# Design review: a helical minibinder against a fish galectin

The surface covered by this binder was a stretch of β-strands and adjoining loops on a galectin from Percomorphaceae, where aromatic and aliphatic side chains lay among polar and charged ones. Every structure and outcome described here was a computed prediction, and none was tested by experiment.

Target sequence: MSDSINKQTQGGKTALQMNSVFLCNYNSGQPATNPTWPGGQPAANPTWPGGQPAANPTWPGGQPATNPTWPGGNPSQPAAPQNSLVVPYKQTLPQGIYDKLLITIAGTIKPNAKMITLDFLAGNDLAFHFNPRFNEDGKKVIVRNSCVSTKWGKEERELQQFPFVQGQPFEMKILCTNNEFKVAINNSHLLEFKHRFTNLRAINVLHIYNDLTLSNVQMQTLS

Starting binder, 64 residues: SSDDDDLMNLEAIHIVIVQIGEVQDRLRRLDDRGDDGDDDDERERRRLRRQLARLQRLLEELQA

Predicted starting complex, target first:
Amino acid sequence: MSDSINKQTQGGKTALQMNSVFLCNYNSGQPATNPTWPGGQPAANPTWPGGQPAANPTWPGGQPATNPTWPGGNPSQPAAPQNSLVVPYKQTLPQGIYDKLLITIAGTIKPNAKMITLDFLAGNDLAFHFNPRFNEDGKKVIVRNSCVSTKWGKEERELQQFPFVQGQPFEMKILCTNNEFKVAINNSHLLEFKHRFTNLRAINVLHIYNDLTLSNVQMQTLS
Amino acid sequence: SSDDDDLMNLEAIHIVIVQIGEVQDRLRRLDDRGDDGDDDDERERRRLRRQLARLQRLLEELQA
């Protein structure tokens, strides 16, 4: 059987070490499927505002600049230097994150991408590390974690679908609430990450890096 | 002591923290394979441990 992974679970030292590490970090109390979460999350994303990406993502060339919701004719972001969306990309969040902050990110996964990363930072602390990996031992995974006072927390890895495709465009929406980050990819809910770093106003930098390019980054406050 | 120096240190600290996590992850995956005691795995594990020690020392220096 080509399942050397099965031999890993055969109770060898490697299997024990992996189980110990994952048990320490994996003991989040959430099952792999989501039928029994407290409160019974809806399968669809009924709380996602708007449902669609910003007005401009599907139309080649025809729309105002990256901010079609500006009142009174957008000064098309004045030849905002290409460098303003160059990866590695840093976005300052002047008021931190807060309830009803929606961040919309459009870009393209590189054809031979190994990983992409979004980090929400408060000084030296990583409040939310979001790390899709395209080949971790033959599997596509999304690692979510925090690093506070230089200590990495418990990895969250539960995943129903891997929504990113090498070489393809994507749109990500991140809705910040008082309790969690909610993430949707291409208008489909992906996951939540409950706040571990709770001084939300201090989370004032977003870094986007590794194997992607960016075409748009927008923030808006929902009513 | 300038705002630019502080910003450079914060970015460097962020990069080093993530690099430490990546090296720790690689070491963990090698431990999963290394039950057999392969010489190449042992050499890579030693290399990664030295790299980890350097990164941890750099992080301490950046935070001083």
């Amino acid at each position: 059987m080509s399942d050397s992974i099965n031999k890993q679970t055969q109770g060898g030292k490697t299997a024990l070490q992996m189980n110990s590490v994952f048990l320490c970090n994996y003991n989040s109390g959430q099952p792999a499927t989501n039928p029994t979460w407290p409160g019974g999350q809806p399968a669809a994303n009924p709380t996602w505002p708007g449902g669609q990406p910003a007005a401009n993502p599907t139309w080649p060339g025809g729309q105002p600049a990256t901010n079609p919701t500006w009142p009174g004719g957008n000064p098309s972001q004045p030849a905002a230097p290409q460098n303003s969306l160059v990866v590695p990309y840093k976005q300052t969040l002047p008021q931190g994150i807060y309830d009803k902050l929606l961040i919309t990110i459009a870009g393209t996964i590189k054809p031979n991408a190994k990983m992409i990363t979004l980090d929400f930072l408060a000084g030296n602390d990583l409040a939310f590390h979001f790390n899709p990996r395209f080949n971790e031992d033959g599997k596509k995974v999304i690692v979510r974690n925090s690093c506070v006072s230089t200590k990495w927390g418990k990895e969250e890895r539960e995943l129903q679908q891997f929504p990113f495709v090498q070489g393809q465009p994507f749109e990500m929406k991140i809705l910040c609430t008082n309790n969690e980050f909610k993430v949707a990819i291409n208008n489909s809910h992906l996951l939540e990450f409950k706040h571990r770093f709770t001084n939300l106003r201090a989370i004032n930098v977003l870094h986007i890096y590794n194997d992607l390019t960016l075409s748009n980054v927008q923030m808006q406050t929902l009513s | 002591s300038s705002d630019d120096d502080d910003l450079m240190n914060l970015e460097a600290i962020h990069i080093v923290i993530v690099q430490i996590g990546e090296v720790q992850d690689r070491l963990r995956r090698l431990d999963d394979r290394g039950d057999d005691g392969d010489d190449d795995d042992e050499r890579e594990r030693r290399r990664l441990r030295r790299q980890l020690a350097r990164l941890q020392r750099l992080l301490e220096e950046l935070q001083a």

In the starting model, the binder's first helix made most of the contacts. Its I13 lay against target N124, H14 reached the strands around target D119 and L121, I17 met target C147 and W152, and D25 and R29 faced target R133 and E136. From the second helix, L59 touched target T150. Each step made one or more substitutions in the incumbent, the best design up to that point, and was judged against it.

## The polar contacts of the first helix

Step 1 was D25I, and relative to the starting design, predicted affinity was lowered. Binder D25 had formed a salt bridge with target R133 while sitting near the like charge of target E136. The variant gave no reliable pose, so its contacts were unknown, but a nonpolar side chain plausibly suited this charged patch poorly.

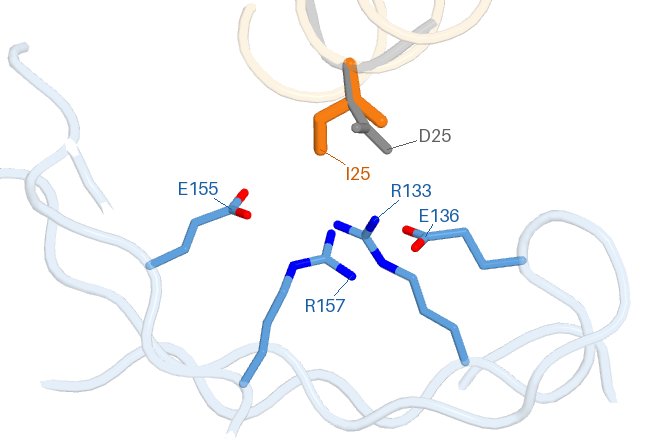
D25I laid onto the earlier pose, with the old side chain in gray, the new one in orange, and target R133, E136, E155 and R157 in blue. Throughout, dashed lines are the polar contacts of just the one model drawn; the text follows the consensus of the predictions, so the two can differ.

As for step 2, H14F+D25P, the binder was predicted to bind far more loosely. Binder H14 had hydrogen-bonded to target D119 and H207 and rested against L121, L126 and Y209, while binder D25 had paired with target R133. The variant could not be placed with confidence. Phenylalanine lacks histidine's hydrogen-bonding atoms and proline tends to break a helix, so either could have been responsible.

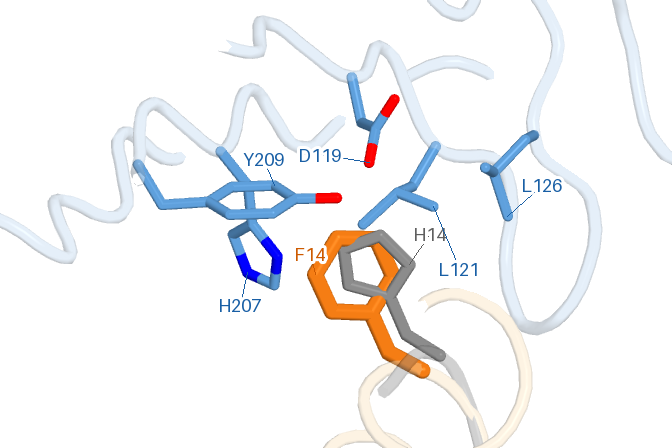
H14F laid onto the earlier pose, among target D119, L121, L126, H207 and Y209.

## The ends of the first helix and the loop

With D32L+D35L in step 3, affinity was expected to stay put. Binder position 32, late in the first helix, and position 35, in the loop, had no lasting target contact as aspartate or as leucine. The pose moved, but the added hydrophobic surface apparently found no partner, and the pair was not kept.

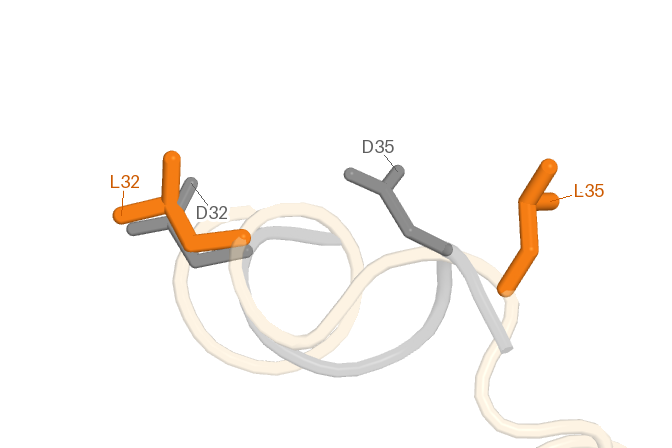
D32L+D35L, with the old binder laid onto the new pose and no target residue near enough to draw.

The binder carrying D6Q, step 4, matched the incumbent in predicted binding. Although the pose shifted, neither side chain at this early helical position engaged the target steadily, which probably explained why losing the charge mattered little. The starting design remained the incumbent.

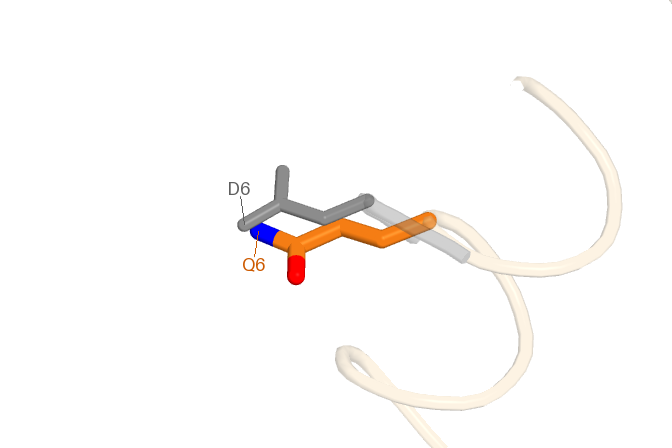
D6Q, with no target residue near enough to draw.

## The middle of the first helix

Step 5 was I17L, and predicted affinity was raised by a large margin. Binder I17 had packed against target C147 and W152. In a shifted pose, L17 lay against target C147 and T150, with a backbone hydrogen bond to W152. The two side chains are equal in size but branch at different carbons, so the gain probably came from shape, perhaps helped by leucine's greater preference for helices. I17L was carried forward.

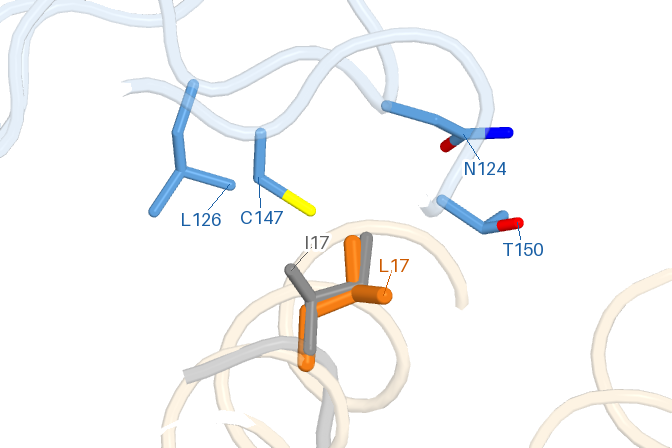
I17L, with the old binder laid onto the new pose, beside target N124, L126, C147 and T150.

In the case of G21Q+D25N, step 6, the binder was modelled as binding more loosely. Binder G21 had only grazed target W152, whereas Q21 packed against it and hydrogen-bonded to target H129 and N145. As the pose moved, binder V18 also settled against that tryptophan. N25, however, traded the aspartate's salt bridges with target R133 and R157 for a hydrogen bond to target E155. The lost charge pairing or the bulk at position 21 may have outweighed the new contacts, but the two could not be separated.

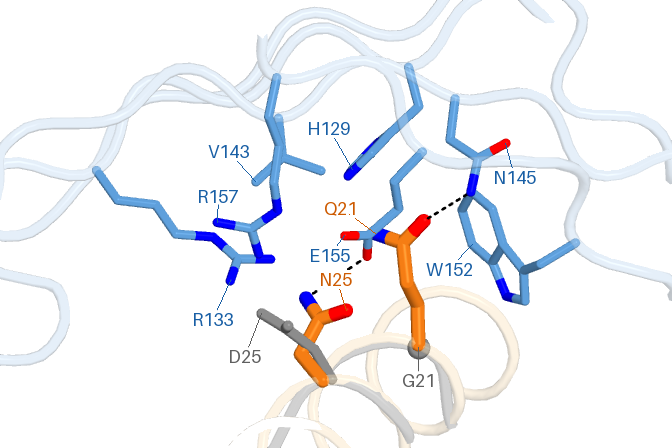
G21Q+D25N, with the old binder laid onto the new pose, near target H129, R133, N145, W152, E155 and R157.

## The early helical turns and the loop

With L10H+H14S in step 7, affinity was expected to fall steeply. In the incumbent, binder L10 had rested on target G123, and binder H14 on target L121 and L126. No dependable pose emerged for the variant. Serine was probably too short to cover those leucines, though the histidine at position 10 may also have contributed.

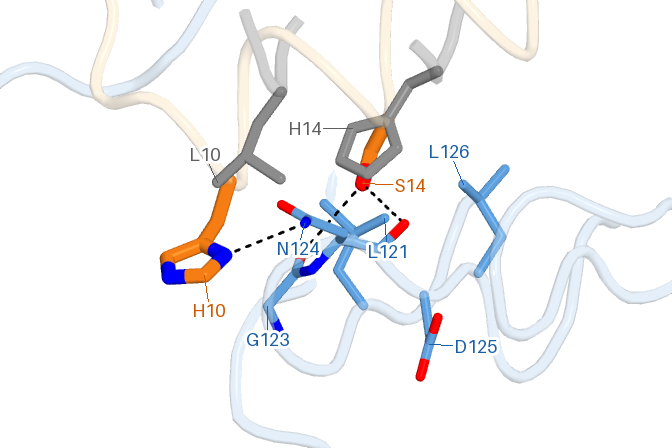
L10H+H14S beside target L121, G123, N124, D125 and L126.

Carrying D36P, the binder of step 8 was predicted to equal the incumbent. This loop position held no steady contact before or after, and the loop seemed to tolerate proline's restricted backbone. The altered pose brought binder L10 against target N124 without evident benefit, and the substitution was set aside.

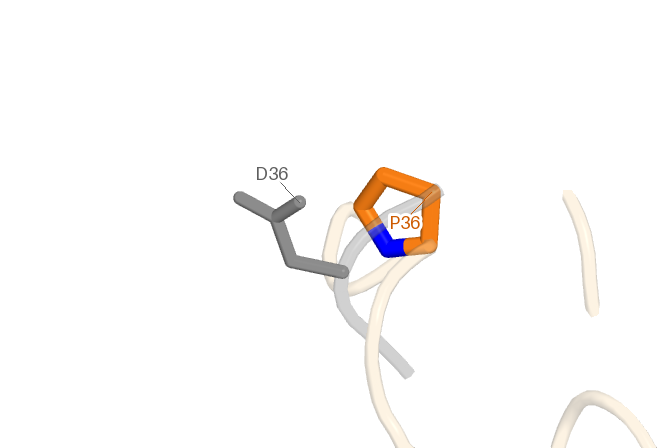
D36P, with no target residue within drawing distance.

Step 9 combined I13S+V18Q, and predicted affinity was greatly lowered. Binder I13 had packed against target N124, while binder V18 had lightly brushed target D119, L126, H129, W152 and Y209. The variant had no trustworthy pose. Serine may have removed useful packing, or glutamine may have been too long and polar for the space around valine; neither was tried alone.

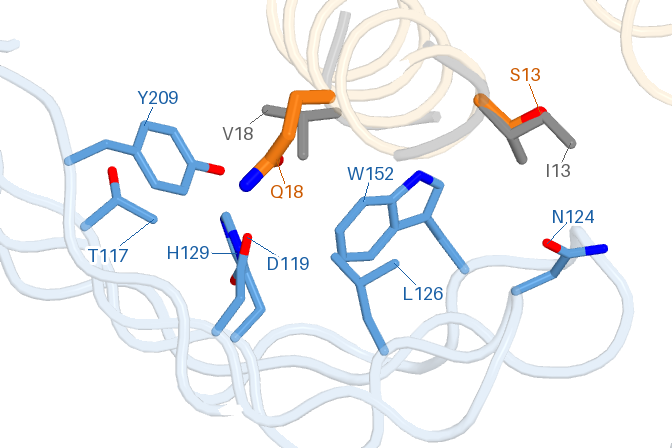
I13S+V18Q laid onto the earlier pose, near target D119, N124, L126, H129, W152 and Y209.

As for E11A in step 10, the binder was predicted to bind much like the incumbent. Binder E11 had lain against target K90 and formed a salt bridge with it, whereas alanine made no stable contact in the shifted pose. Exposed salt bridges often add little because water competes for both charges, which may have applied here. The incumbent kept E11.

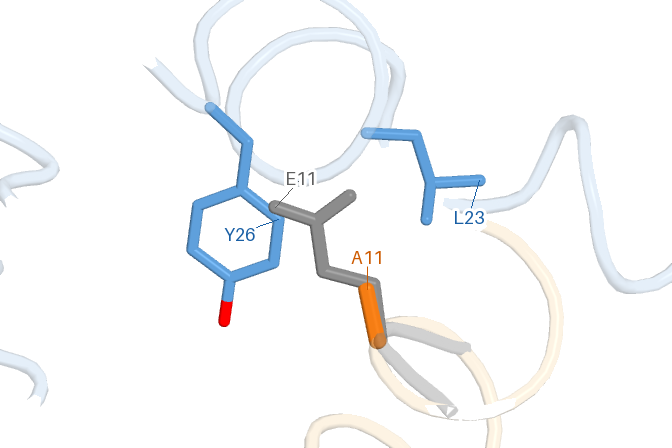
E11A, with the old binder laid onto the new pose and target L23 and Y26 drawn.

## The face toward target W152 and M115

With G21F in step 11, affinity was expected to drop sharply. Binder G21 had made only glancing contact with target W152, and the phenylalanine variant could not be docked reliably. The likeliest reading was that the helix passed too close to the target here to admit a ring. That also fitted the decline in the step that included G21Q.

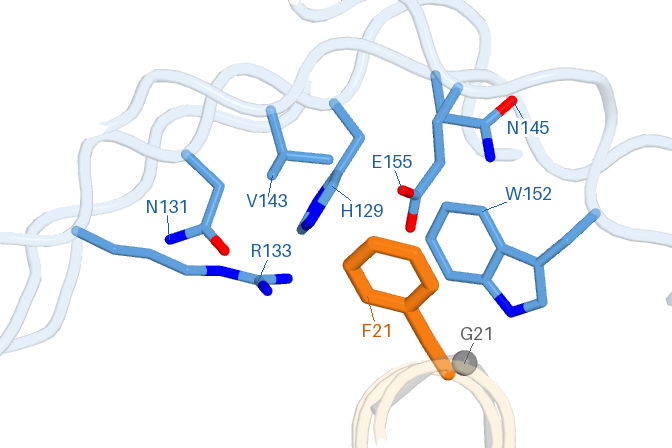
G21F laid onto the earlier pose, among target H129, N131, R133, N145, W152 and E155.

The binder carrying E22H, step 12, outperformed the incumbent in predicted binding. Binder E22 had scarcely reached target M115. After a shift in pose, H22 packed against that methionine and hydrogen-bonded to target R133. The imidazole ring offered both a flat packing surface and a polar nitrogen, which plausibly suited this mixed site. E22H joined I17L in the incumbent.

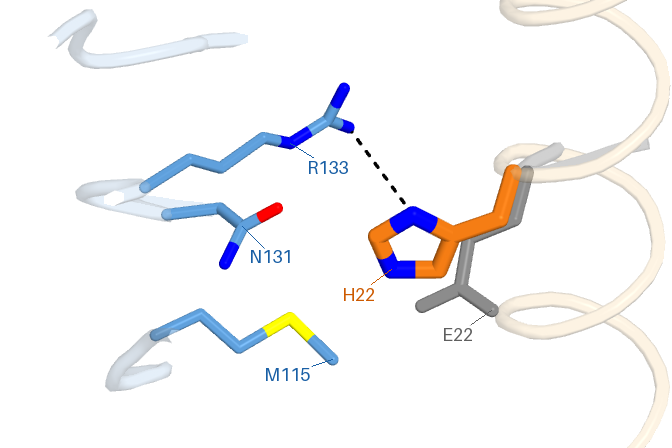
E22H beside target M115, N131 and R133.

Step 13 was L17G+Q63L, and relative to the incumbent, computed affinity was much lower. Binder L17 had sat against target C147 and T150, while Q63, on the second helix, had only skimmed target T150. No convincing pose was found. Glycine removes the packing side chain and loosens a helix, making it the likelier cause, although the pairing left that unproven.

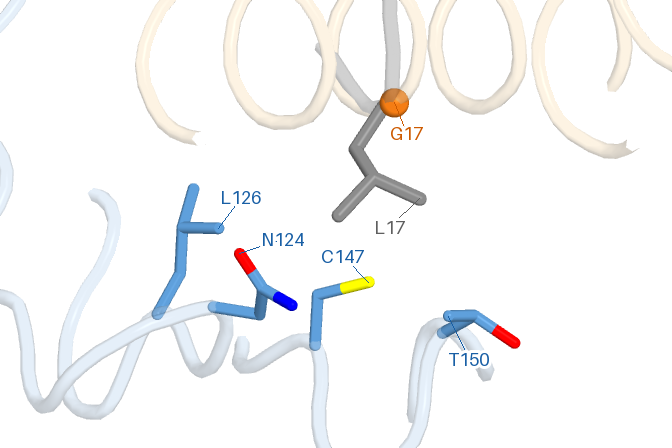
L17G laid onto the earlier pose, near target N124, L126, C147 and T150.

## The flanks of the interface

In the case of R26Q, step 14, the binder was modelled as binding about as tightly as the incumbent. Neither arginine nor glutamine at this first-helix position held a steady target contact in that comparison. The pose moved and binder L10 lost its packing on target G123, at no apparent cost. R26 was retained.

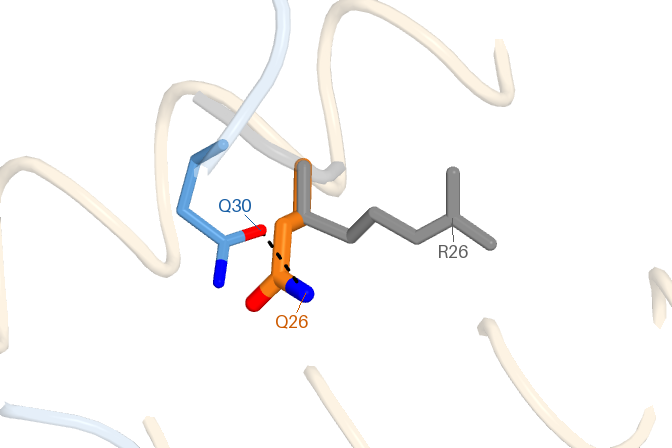
R26Q, with the old binder laid onto the new pose and target Q30 drawn.

With L10Q+D25S in step 15, affinity was expected to increase. Binder L10 had touched target G123 and N124, and Q10 kept only the G123 contact as the pose shifted. Binder D25 had formed salt bridges with target R133 and R157, but close to the negative charges of target E136 and E155. S25 instead hydrogen-bonded to E155 and R157. A small neutral hydroxyl can engage either charge without repulsion, which may explain the gain, but neither substitution was isolated. Both were carried forward.

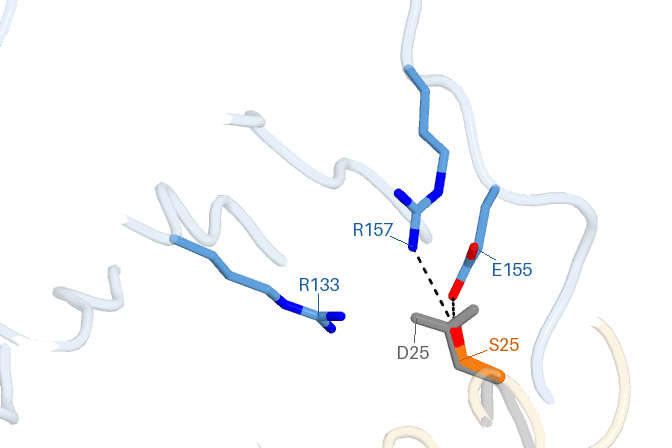
D25S, with the old binder laid onto the new pose, beside target R133, E155 and R157.

Carrying L7E+D31A, the binder of step 16 came out level with the incumbent in predicted binding. Neither first-helix position had a persistent target contact before or after. In the new pose, binder H14 left target G123 and N124 for D119 and L126, and binder R28 lost its salt bridge with target E155. These changes may have offset one another, and the pair was not adopted.

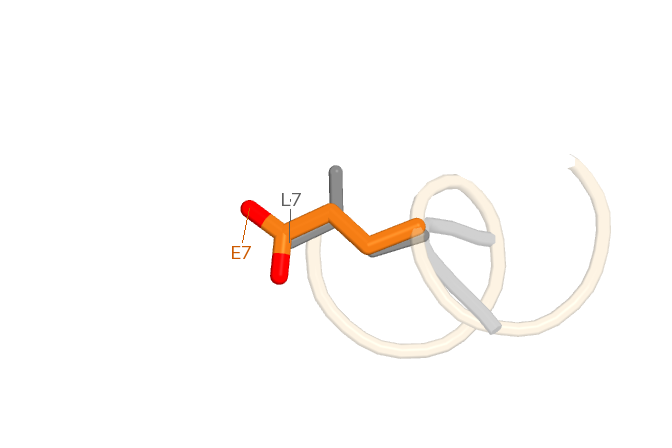
L7E, with the old binder laid onto the new pose and no target residue close enough to draw.

Step 17 was H22K+S25Y, and predicted affinity was lowered severely. Binder K22 only brushed target M115 and R133, where histidine had packed and hydrogen-bonded. Binder Y25 lay against target E155 and R157 without serine's hydrogen bonds. The pose moved, adding packing at binder H14 and V18 but separating binder R28 from target E155 and binder R29 from target E136. A positive lysine near an arginine and a bulky ring in a charged patch were both plausible causes.

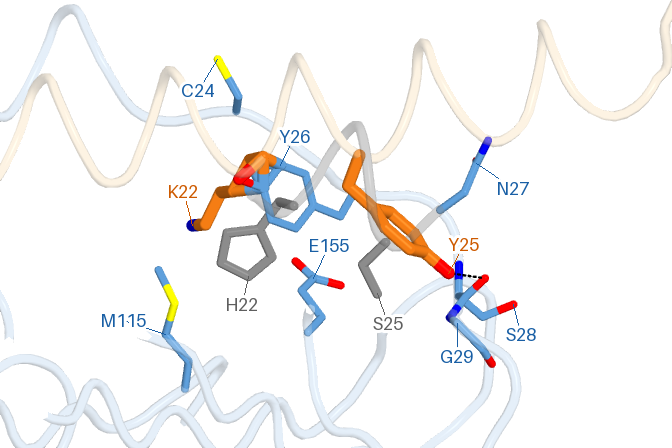
H22K+S25Y, with target C24, Y26, N27, S28, G29, M115 and E155.

## The interface as a whole

The best design was the incumbent from step 15, carrying L10Q+I17L+E22H+D25S. It had a confidently modelled interface and was predicted to bind far better than the starting design.

Final binder: SSDDDDLMNQEAIHIVLVQIGHVQSRLRRLDDRGDDGDDDDERERRRLRRQLARLQRLLEELQA

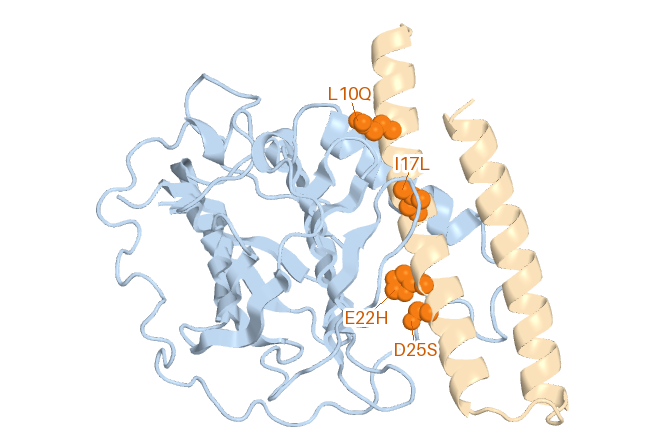
The final complex, with the target in pale blue, the binder in pale orange, and the side chains that differ from the start as orange spheres.

The predictions favored a helix with a close-fitting nonpolar centre. The clearest preference was for leucine at binder position 17, against target C147 and T150. Binder I13, H14 and V18 packed around target N124, L121 and H129 and appeared worth preserving, although they were changed only in paired substitutions. Position 21 fared best as glycine.

Toward the target's charged patch, the predictions favored histidine at binder position 22, meeting target M115 and R133. They also favored serine at position 25, bonding to target E155 and R157, with the caveat that it arrived together with Q10. Binder R26, R28 and R29 formed salt bridges there in the final model, but none was shown to be necessary.

Substitutions in the loop, near the ends of the first helix and at binder E11 made little predicted difference. What the models disfavored was bulk at position 21, a nonpolar or large residue at position 25, and combinations that cut back the side chains at positions 13, 14 or 17.